Designing a nanobody against the UPF0122 protein H9702_09440

The target is the UPF0122 protein H9702_09440 from Erysipelotrichaceae, or possibly one domain of it. The site is a mostly helical surface that mixes hydrophobic and charged side chains. Every structure and outcome here is a computed prediction, and none comes from an assay.

Target sequence: MTTRKDPFEINLLLDAYETLLTPKQQEVMRLHYREDFSLSEISEALSISRAGALDHIRRASDSLYDYEQRLHLLSRNAELRTLLPALRVHCDRQGQAIIDQLEDLIS

Starting nanobody (VHH): QVQLQESGGGLVQPGGSLRLSCAASGDISTLYAPGWYRQSPGKQRELVATILPFDRTLHVYSVKGRFTISRENAKNAWYLQMNSLKPEDTGVYYCHAMDLSNRQSWGQGTQVTVSS

In silico complex, binder last:
């Protein structure tokens, strides 16, 4: 059984939720997704088996998706990042300034 | 730099259907919220539909149930299936995407005309 992985989504999840992972999970995910280490390279760097490295990645990934499913931070920000520019064209300068503040808040 | 190109516009009778296509090229690895906007005569450009991360889509209420946005990642393309077209759907349709730095990319537009 393969785990669905989208590097784009994983990096969004890490930006938002990385500190909620255990220190070991943070280290493994940083090596794999931030520094592009292969499973073999992680295995050597952390003195664990390749299967163990893969298990850590899968568990951390599952946790990240679970955090988003429960918290909806990225989903809500994605909708706002789309709707705010759309709203801007219907606003005067005062409204556009408020939209600038909202865009900063969700960046 | 990202380049976006629309196709599929045209003239159609009310109740008819069209399928718009957007092809993306260039530095597409960080594209976010691929979507469609439209500009009706005399009005501002407005959002129609967008694809969001985590298997979500957003359609504005005026097109919900009639239009469907979809994506084909293998072709770096997204589509707008427009059914049950009405005269108020007439306008120039633009494909659109953003990156995570809020930089926007726009196509040149394709005309959709629903004659009454």
């Amino acid at each position: 059984m393969t785990t669905r992985k989208d590097p784009f989504e994983i990096n969004l999840l890490l930006d938002a939720y990385e500190t909620l992972l255990t220190p070991k999970q943070q280290e493994v995910m940083r090596l794999h997704y931030r520094e592009d280490f292969s499973l073999s390279e992680i295995s050597e760097a952390l003195s664990i088996s390749r299967a163990g490295a893969l298990d850590h990645i899968r568990r951390a990934s599952d946790s990240l998706y679970d955090y988003e499913q429960r918290l909806h931070l990225l989903s809500r920000n994605a909708e706002l990042r789309t709707l705010l520019p759309a709203l801007r064209v219907h606003c005067d300068r005062q409204g556009q300034a408020i939209i600038d503040q909202l865009e900063d808040l969700i960046s | 730099q990202v380049q976006l190109q629309e196709s599929g516009g045209g003239l159609v009778q009310p109740g008819g259907s069209l399928r718009l296509s957007c092809a993306a090229s260039g530095d597409i690895s960080t594209l976010y919220a691929p979507g469609w906007y439209r500009q009706s005569p005399g009005k501002q450009r407005e959002l129609v539909a967008t694809i969001l991360p985590f298997d979500r889509t957003l359609h504005v209420y005026s097109v919900k149930g009639r239009f469907t946005i979809s994506r084909e990642n293998a072709k770096n393309a997204w589509y707008l299936q427009m059914n049950s077209l009405k005269p108020e759907d007439t306008g120039v349709y633009y494909c659109h995407a953003m990156d995570l730095s809020n930089r926007q990319s726009w196509g040149q537009g394709t005309q959709v005309t629903v004659s009454s």

Numbering runs sequentially along each chain, without an antibody scheme. At the start, the binder's CDR2 loop lies across target residues including E9, L12, Y65, L74, E79 and L83. CDR1 and CDR3 meet target F8, while the framework reaches target T82, A86 and V89. Each round alters the working design, the best so far, and is judged against it. Substitutions are always in the binder.

Round 1. Problem: Y32 in CDR1 rests on target F8. F54 in CDR2 contacts target E9, L13, Y65, E68 and L74, with a backbone hydrogen bond to E9. What does Y32->R + F54->R do? Solution: The modelled interface deteriorates, and no reliable binding pose emerges. Arginine may suit these partly hydrophobic surfaces poorly, though the two changes cannot be separated.

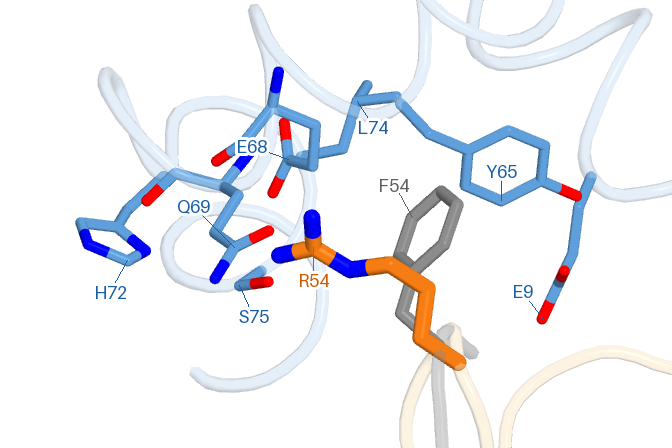
F54->R is overlaid on the earlier pose near target E9, Y65, E68 and L74, with the old side chain gray, the new one orange and target residues blue. In every panel, a dashed line is a polar contact in that particular model; the description keeps to bonds found in a majority of the models.

Round 2. Problem: L58 in CDR2 lies against target T82 and L83. How does L58->S fare? Solution: It is expected to reduce affinity, and the binder's placement becomes uncertain. Small, polar serine probably cannot replace leucine's hydrophobic contact.

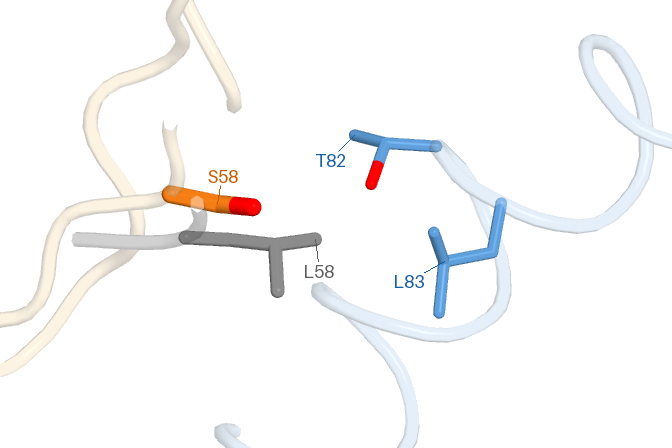
L58->S is shown beside target T82 and L83.

Round 3. Problem: Y32 and L100 touch target F8, R56 meets target S75 and forms a salt bridge with E79, and Q104 in CDR3 has no stable contact. What follows from Y32->Q + R56->K + L100->A + Q104->E? Solution: The modelled interface improves, and all four enter the working design. Q32, A100 and E104 make no lasting contact, and K56 keeps only target S75. These losses do not explain the gain, and no one substitution can take the credit.

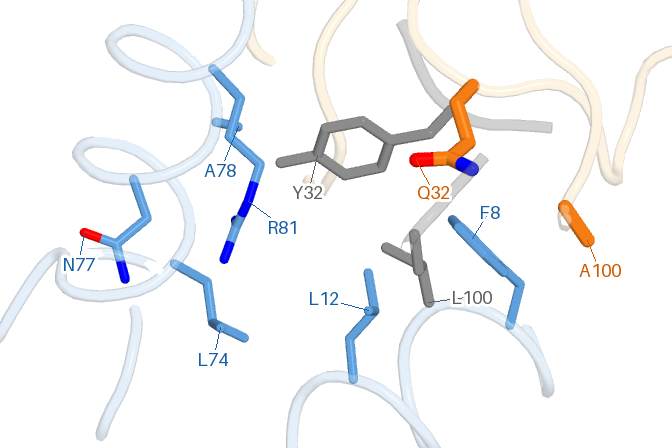
Y32->Q and L100->A appear with target F8, L12, L74 and A78.

Round 4. Problem: L58 still covers target T82 and L83. What happens with L58->P? Solution: The modelled interface deteriorates sharply, leaving no dependable pose. Proline is nonpolar, but it lacks leucine's reach and restricts the backbone, either of which could matter.

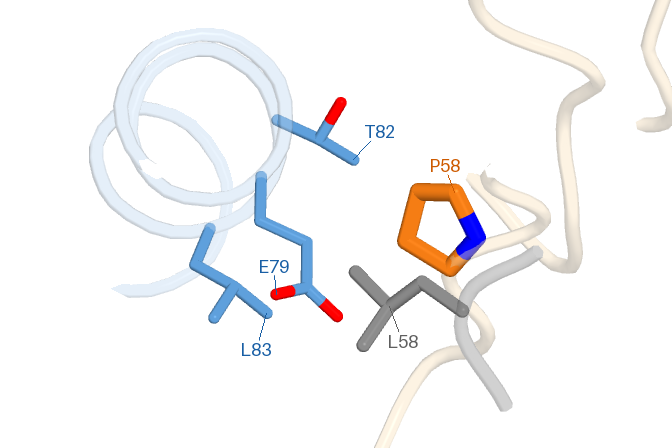
L58->P is drawn with target E79, T82 and L83.

Round 5. Problem: Neither T30 nor P34 in CDR1 holds a steady contact with the target. What comes of T30->G + P34->T? Solution: The pair is expected to enhance affinity greatly and is carried forward. Both positions stay out of contact, but K56 gains packing and a salt bridge with target E79, and A100 meets target F8. A more flexible CDR1 may let the binder settle differently.

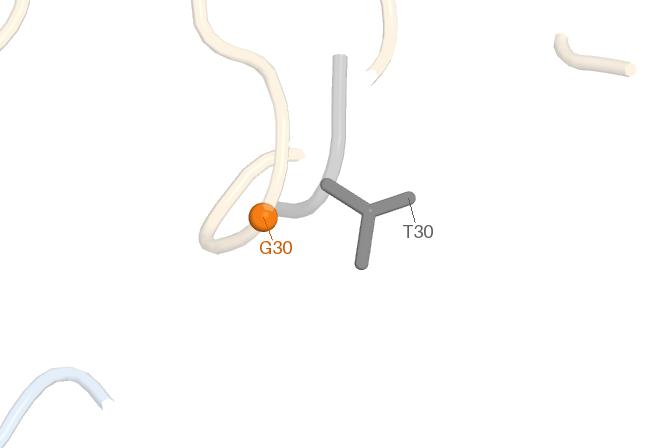
T30->G is shown with no target residue near enough to draw.

Round 6. Problem: In CDR2, P53 touches target L12, which F54 now also reaches, while D55 and T57 graze target E9 and E79 respectively. What is the effect of P53->K + F54->K + D55->N + T57->G? Solution: A large reduction in affinity is predicted, with no trustworthy pose. Lysines might seem to suit the nearby glutamates, but here they replace nonpolar packing, a plausible cost.

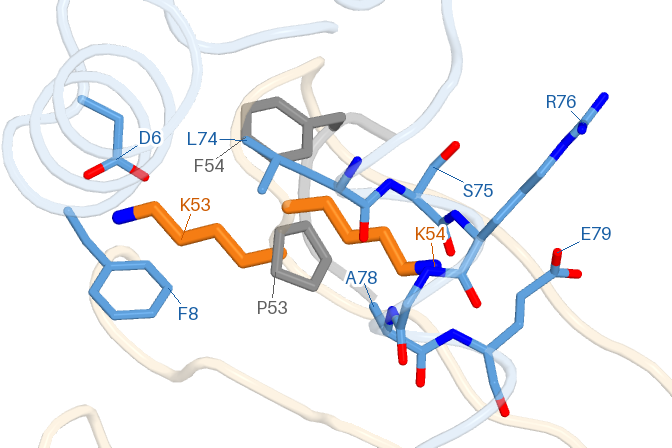
F54->K and P53->K are overlaid on the earlier pose near target F8, L74, A78 and E79.

Round 7. Problem: T50 in CDR2 brushes target T82, and F54 fills the patch around target L13, Y65 and L74. How does T50->K + F54->V compare? Solution: The modelled interface deteriorates badly, and the binder finds no clear position. Valine may be too short to stand in for the ring, although the new lysine could also be responsible.

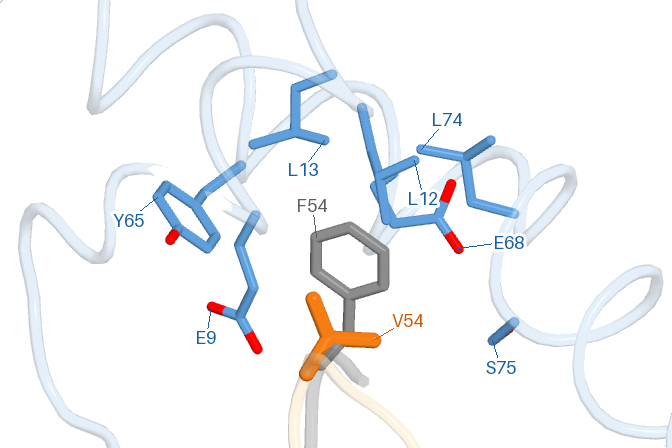
F54->V is overlaid on the earlier pose among target L12, L13, Y65 and L74.

Round 8. Problem: L52 in CDR2 sits on target A78 and E79, T57 skims E79, and F54 and L58 occupy their hydrophobic patches. What does L52->F + F54->S + T57->S + L58->F give? Solution: Expected affinity falls steeply, and the pose is unresolved. Aromatic rings elsewhere in the loop apparently do not make up for losing the one at 54, and may add crowding.

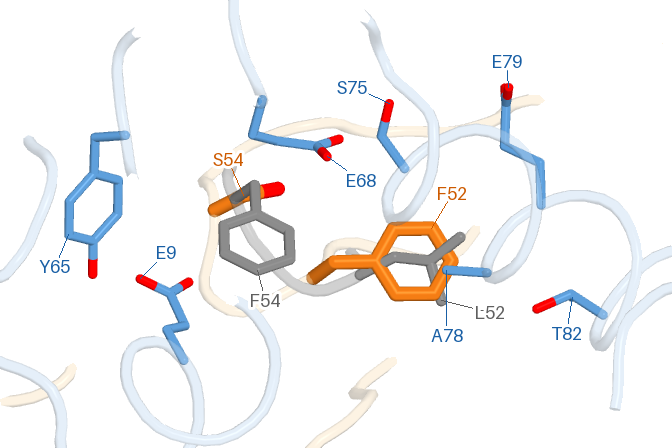
F54->S and L52->F are overlaid on the earlier pose by target E9, Y65, A78 and E79.

Round 9. Problem: D55 only grazes target E9, and A100 contacts target F8. Where does D55->G + A100->L lead? Solution: The modelled interface deteriorates. G55 and L100 keep the same partners and P53 gains target F8, but K56 loses target S75. The contacts give no clear cause.

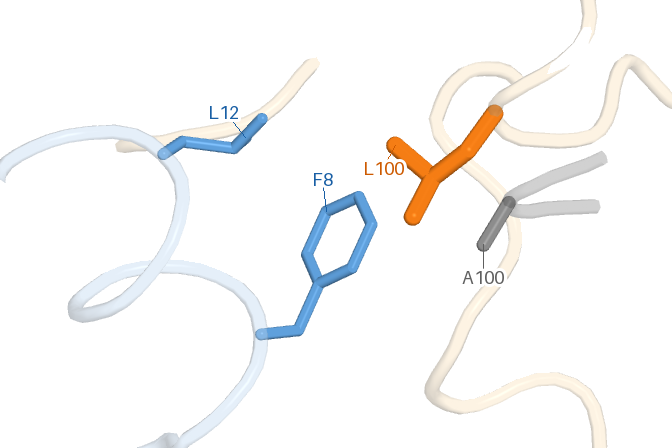
A100->L is shown with target F8 and L12.

Round 10. Problem: In the working design, Q32 leans on target F8 and T50 just reaches target T82. What about Q32->T + T50->Y? Solution: This pair is expected to reduce affinity. T32 retains target F8, but Y50 finds no stable partner and P53 loses target L12. The bulky tyrosine may shift CDR2, though it is not tested alone.

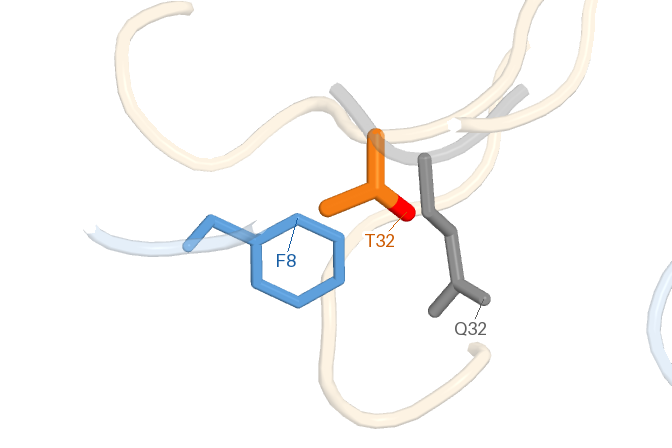
Q32->T appears beside target F8.

Round 11. Problem: S29 in CDR1 and D55 lightly touch target D6 and E9 respectively, P53 meets target L12, and F54 holds its broad patch. What results from S29->A + P53->A + F54->G + D55->V? Solution: The modelled interface deteriorates severely, with no credible pose. Glycine removes the side chain at 54 entirely, probably leaving that hydrophobic surface uncovered.

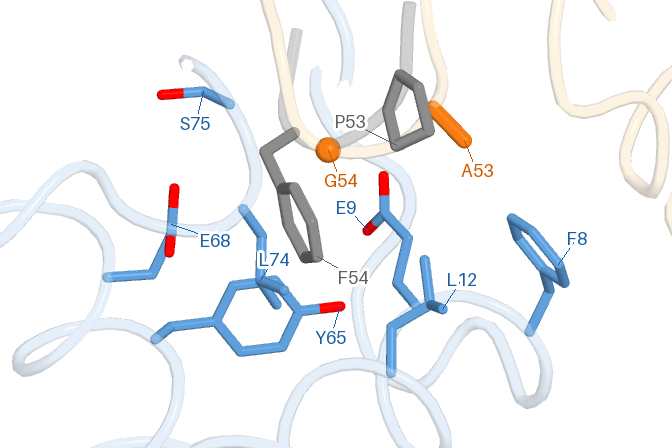
F54->G and P53->A are overlaid on the earlier pose near target E9, L12, Y65 and L74.

Round 12. Problem: P53 rests against target L12. What does P53->Y change? Solution: Predicted affinity is reduced. Y53 still contacts target L12, but F54 loses that residue and Q32 loses target F8. The larger ring seems to displace its neighbours.

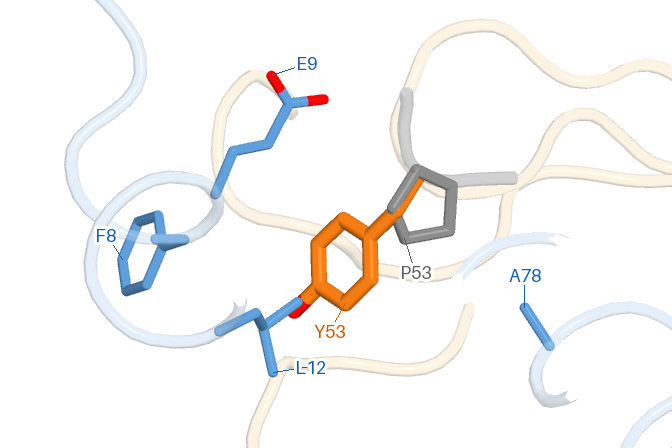
P53->Y is drawn with target F8, E9, L12 and A78.

Round 13. Problem: Starting again from P53 on target L12, how does P53->S perform? Solution: The modelled interface deteriorates. S53 only skims target F8, E9 and L12. Since both a larger and a smaller replacement fall short, proline's compact ring and fixed backbone probably suit this spot.

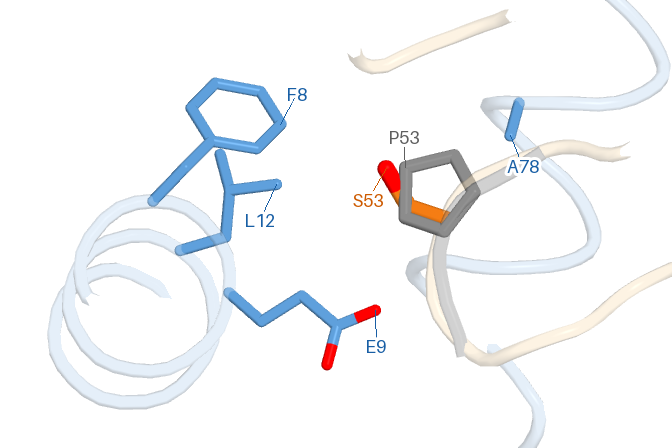
P53->S is drawn with target F8, E9, L12 and A78.

Round 14. Problem: L52, P53 and F54 contact target residues including A78, L12 and Y65 respectively, and T57 brushes target E79. What follows L52->Y + P53->L + F54->L + T57->L? Solution: The set is expected to reduce affinity greatly, and no pose is convincing. The loop stays hydrophobic, which suggests that shape matters too.

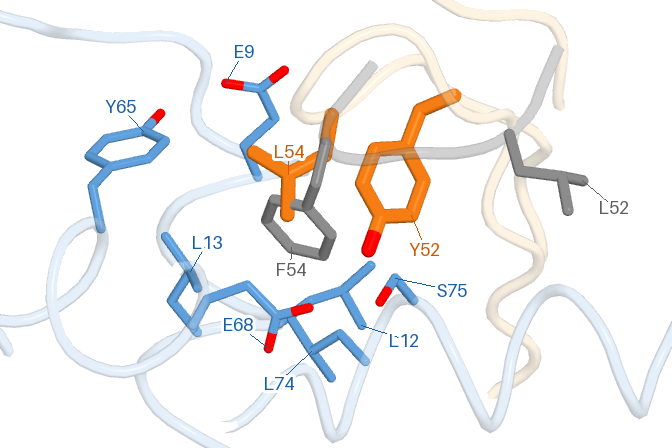
F54->L and L52->Y are shown with target L12, L13, Y65 and L74.

Round 15. Problem: S29 and D55 sit at the fringe, by target D6 and E9. L52 covers target A78 and E79, and L58 covers target T82 and L83. How does S29->N + L52->F + D55->N + L58->I fare? Solution: The modelled interface deteriorates markedly. F52 adds target T82, I58 trades T82 for E79, N29 grazes target F8, and N55 has no steady partner. Q32 loses target F8 and F54 loses target L12, so changes on one side may disturb the other.

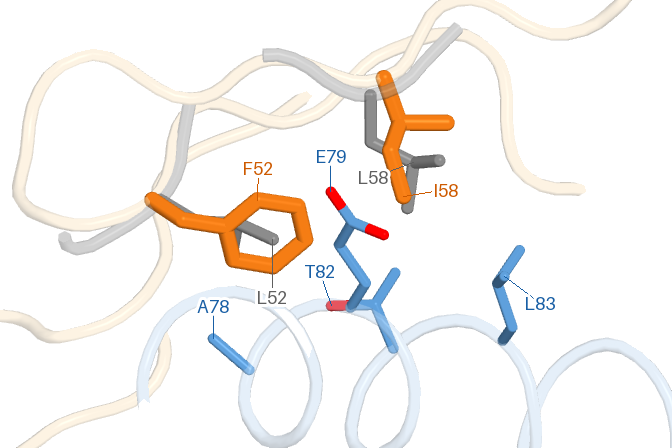
L52->F and L58->I appear with target A78, E79, T82 and L83.

Round 16. Problem: S29 makes only glancing contact with target D6. What does S29->F do? Solution: It is expected to enhance affinity and joins the working design. F29 lies along target R4, K5, D6 and P7, D27 gains a salt bridge with target R4, and P53 reaches target F8. The ring likely extends the interface by covering the proline and the nonpolar parts of these charged residues.

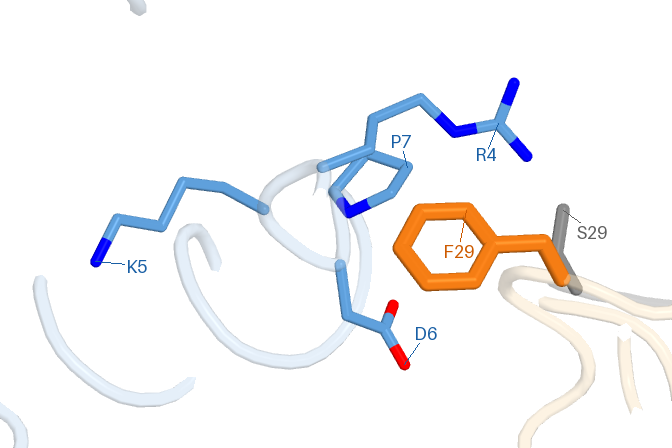
S29->F is shown against target R4, K5, D6 and P7.

Round 17. Problem: L52 packs against target A78 and E79. What is the result of L52->W? Solution: The modelled interface deteriorates greatly. W52 keeps both partners, packs against target T82, and hydrogen-bonds to T82 and the A78 backbone, while T50 also settles on T82. However, F29 loses target R4 and K5, and the D27 salt bridge disappears. Tryptophan's bulk probably shifts the binder, so local gains cost contacts elsewhere.

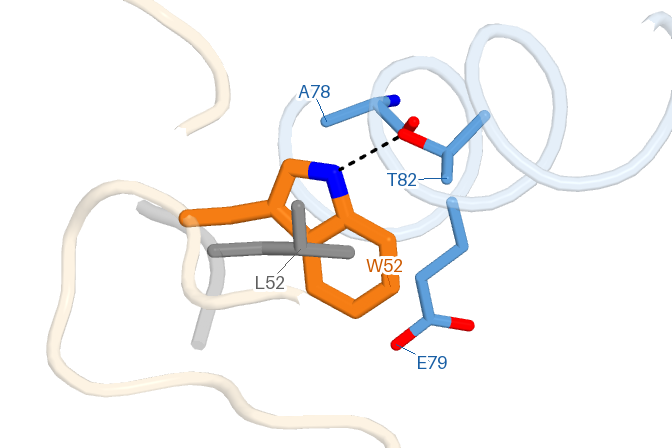
L52->W is shown with target A78, E79 and T82.

Round 18. Problem: D27 in CDR1 pairs with target R4, while L52, F54 and L58 provide much of CDR2's packing. How does D27->S + L52->I + F54->L + L58->I compare? Solution: Expected affinity drops sharply. S27 loses the salt bridge, and F29 leaves target R4, K5 and P7. I52 keeps its partners, and I58 exchanges target L83 for E79. L54 retains the backbone hydrogen bond but loses target L12, L13 and Y65, suggesting that leucine underfills the patch.

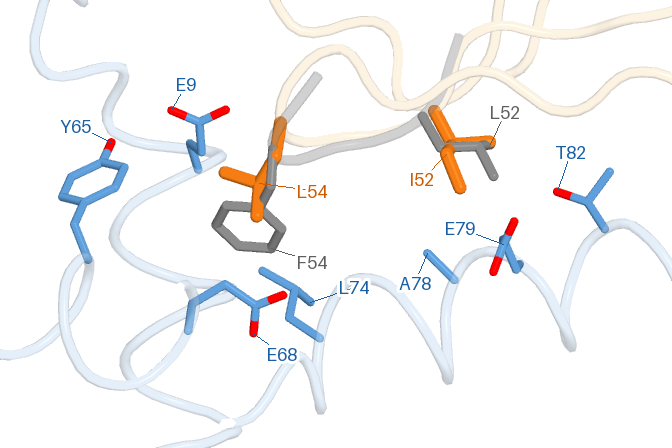
F54->L and L52->I are drawn with target E9, Y65, L74, A78 and E79.

Round 19. Problem: L52 meets target A78 and E79, P53 meets target F8 and L12, and D55 and T57 graze target E9 and E79. What comes of L52->F + P53->H + D55->R + T57->K? Solution: The modelled interface deteriorates heavily, and the pose becomes uncertain. Any attraction to the target's glutamates seems insufficient to offset the other changes, even with F54 intact.

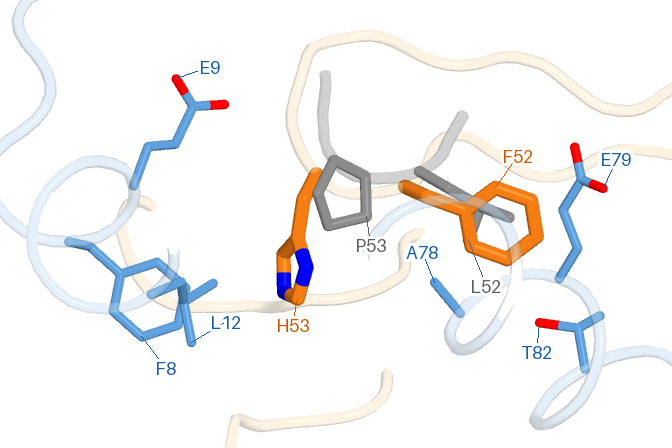
L52->F and P53->H appear with target F8, L12, A78 and E79.

The best design overall comes from round 16 and carries S29->F + T30->G + Y32->Q + P34->T + R56->K + L100->A + Q104->E. Its modelled interface is confidently placed and greatly improved over the start.

Final sequence: QVQLQESGGGLVQPGGSLRLSCAASGDIFGLQATGWYRQSPGKQRELVATILPFDKTLHVYSVKGRFTISRENAKNAWYLQMNSLKPEDTGVYYCHAMDASNRESWGQGTQVTVSS

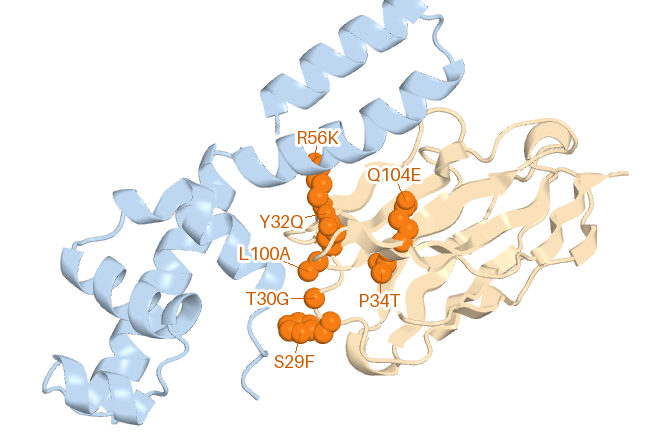
The final complex shows the target in pale blue, the binder in pale orange and side chains that differ from the start as orange spheres.

The predictions favor a binder built around CDR2. F54 supplies an aromatic ring for the patch around target L12, L13, Y65 and L74, plus a backbone hydrogen bond to target E9. Every variant replacing it fares worse, though always with other substitutions present. Single changes support compact proline at 53, by target F8 and L12, and leucine at both 52, on target A78 and E79, and 58, on target T82 and L83.

Around that core, the models favor an aromatic at 29 against the target's R4 to P7 stretch, together with G30 and T34, which are tested only as a pair. The final design also sets acidic D27 opposite target R4 and basic K56 opposite target E79. Q32 and A100 flank target F8, and framework Q44 and L47 touch target V89 and T82. The predictions argue against bulky rings at 52 or 53, serine at 53 or 58, proline at 58, and trading CDR2's nonpolar packing for positive charge.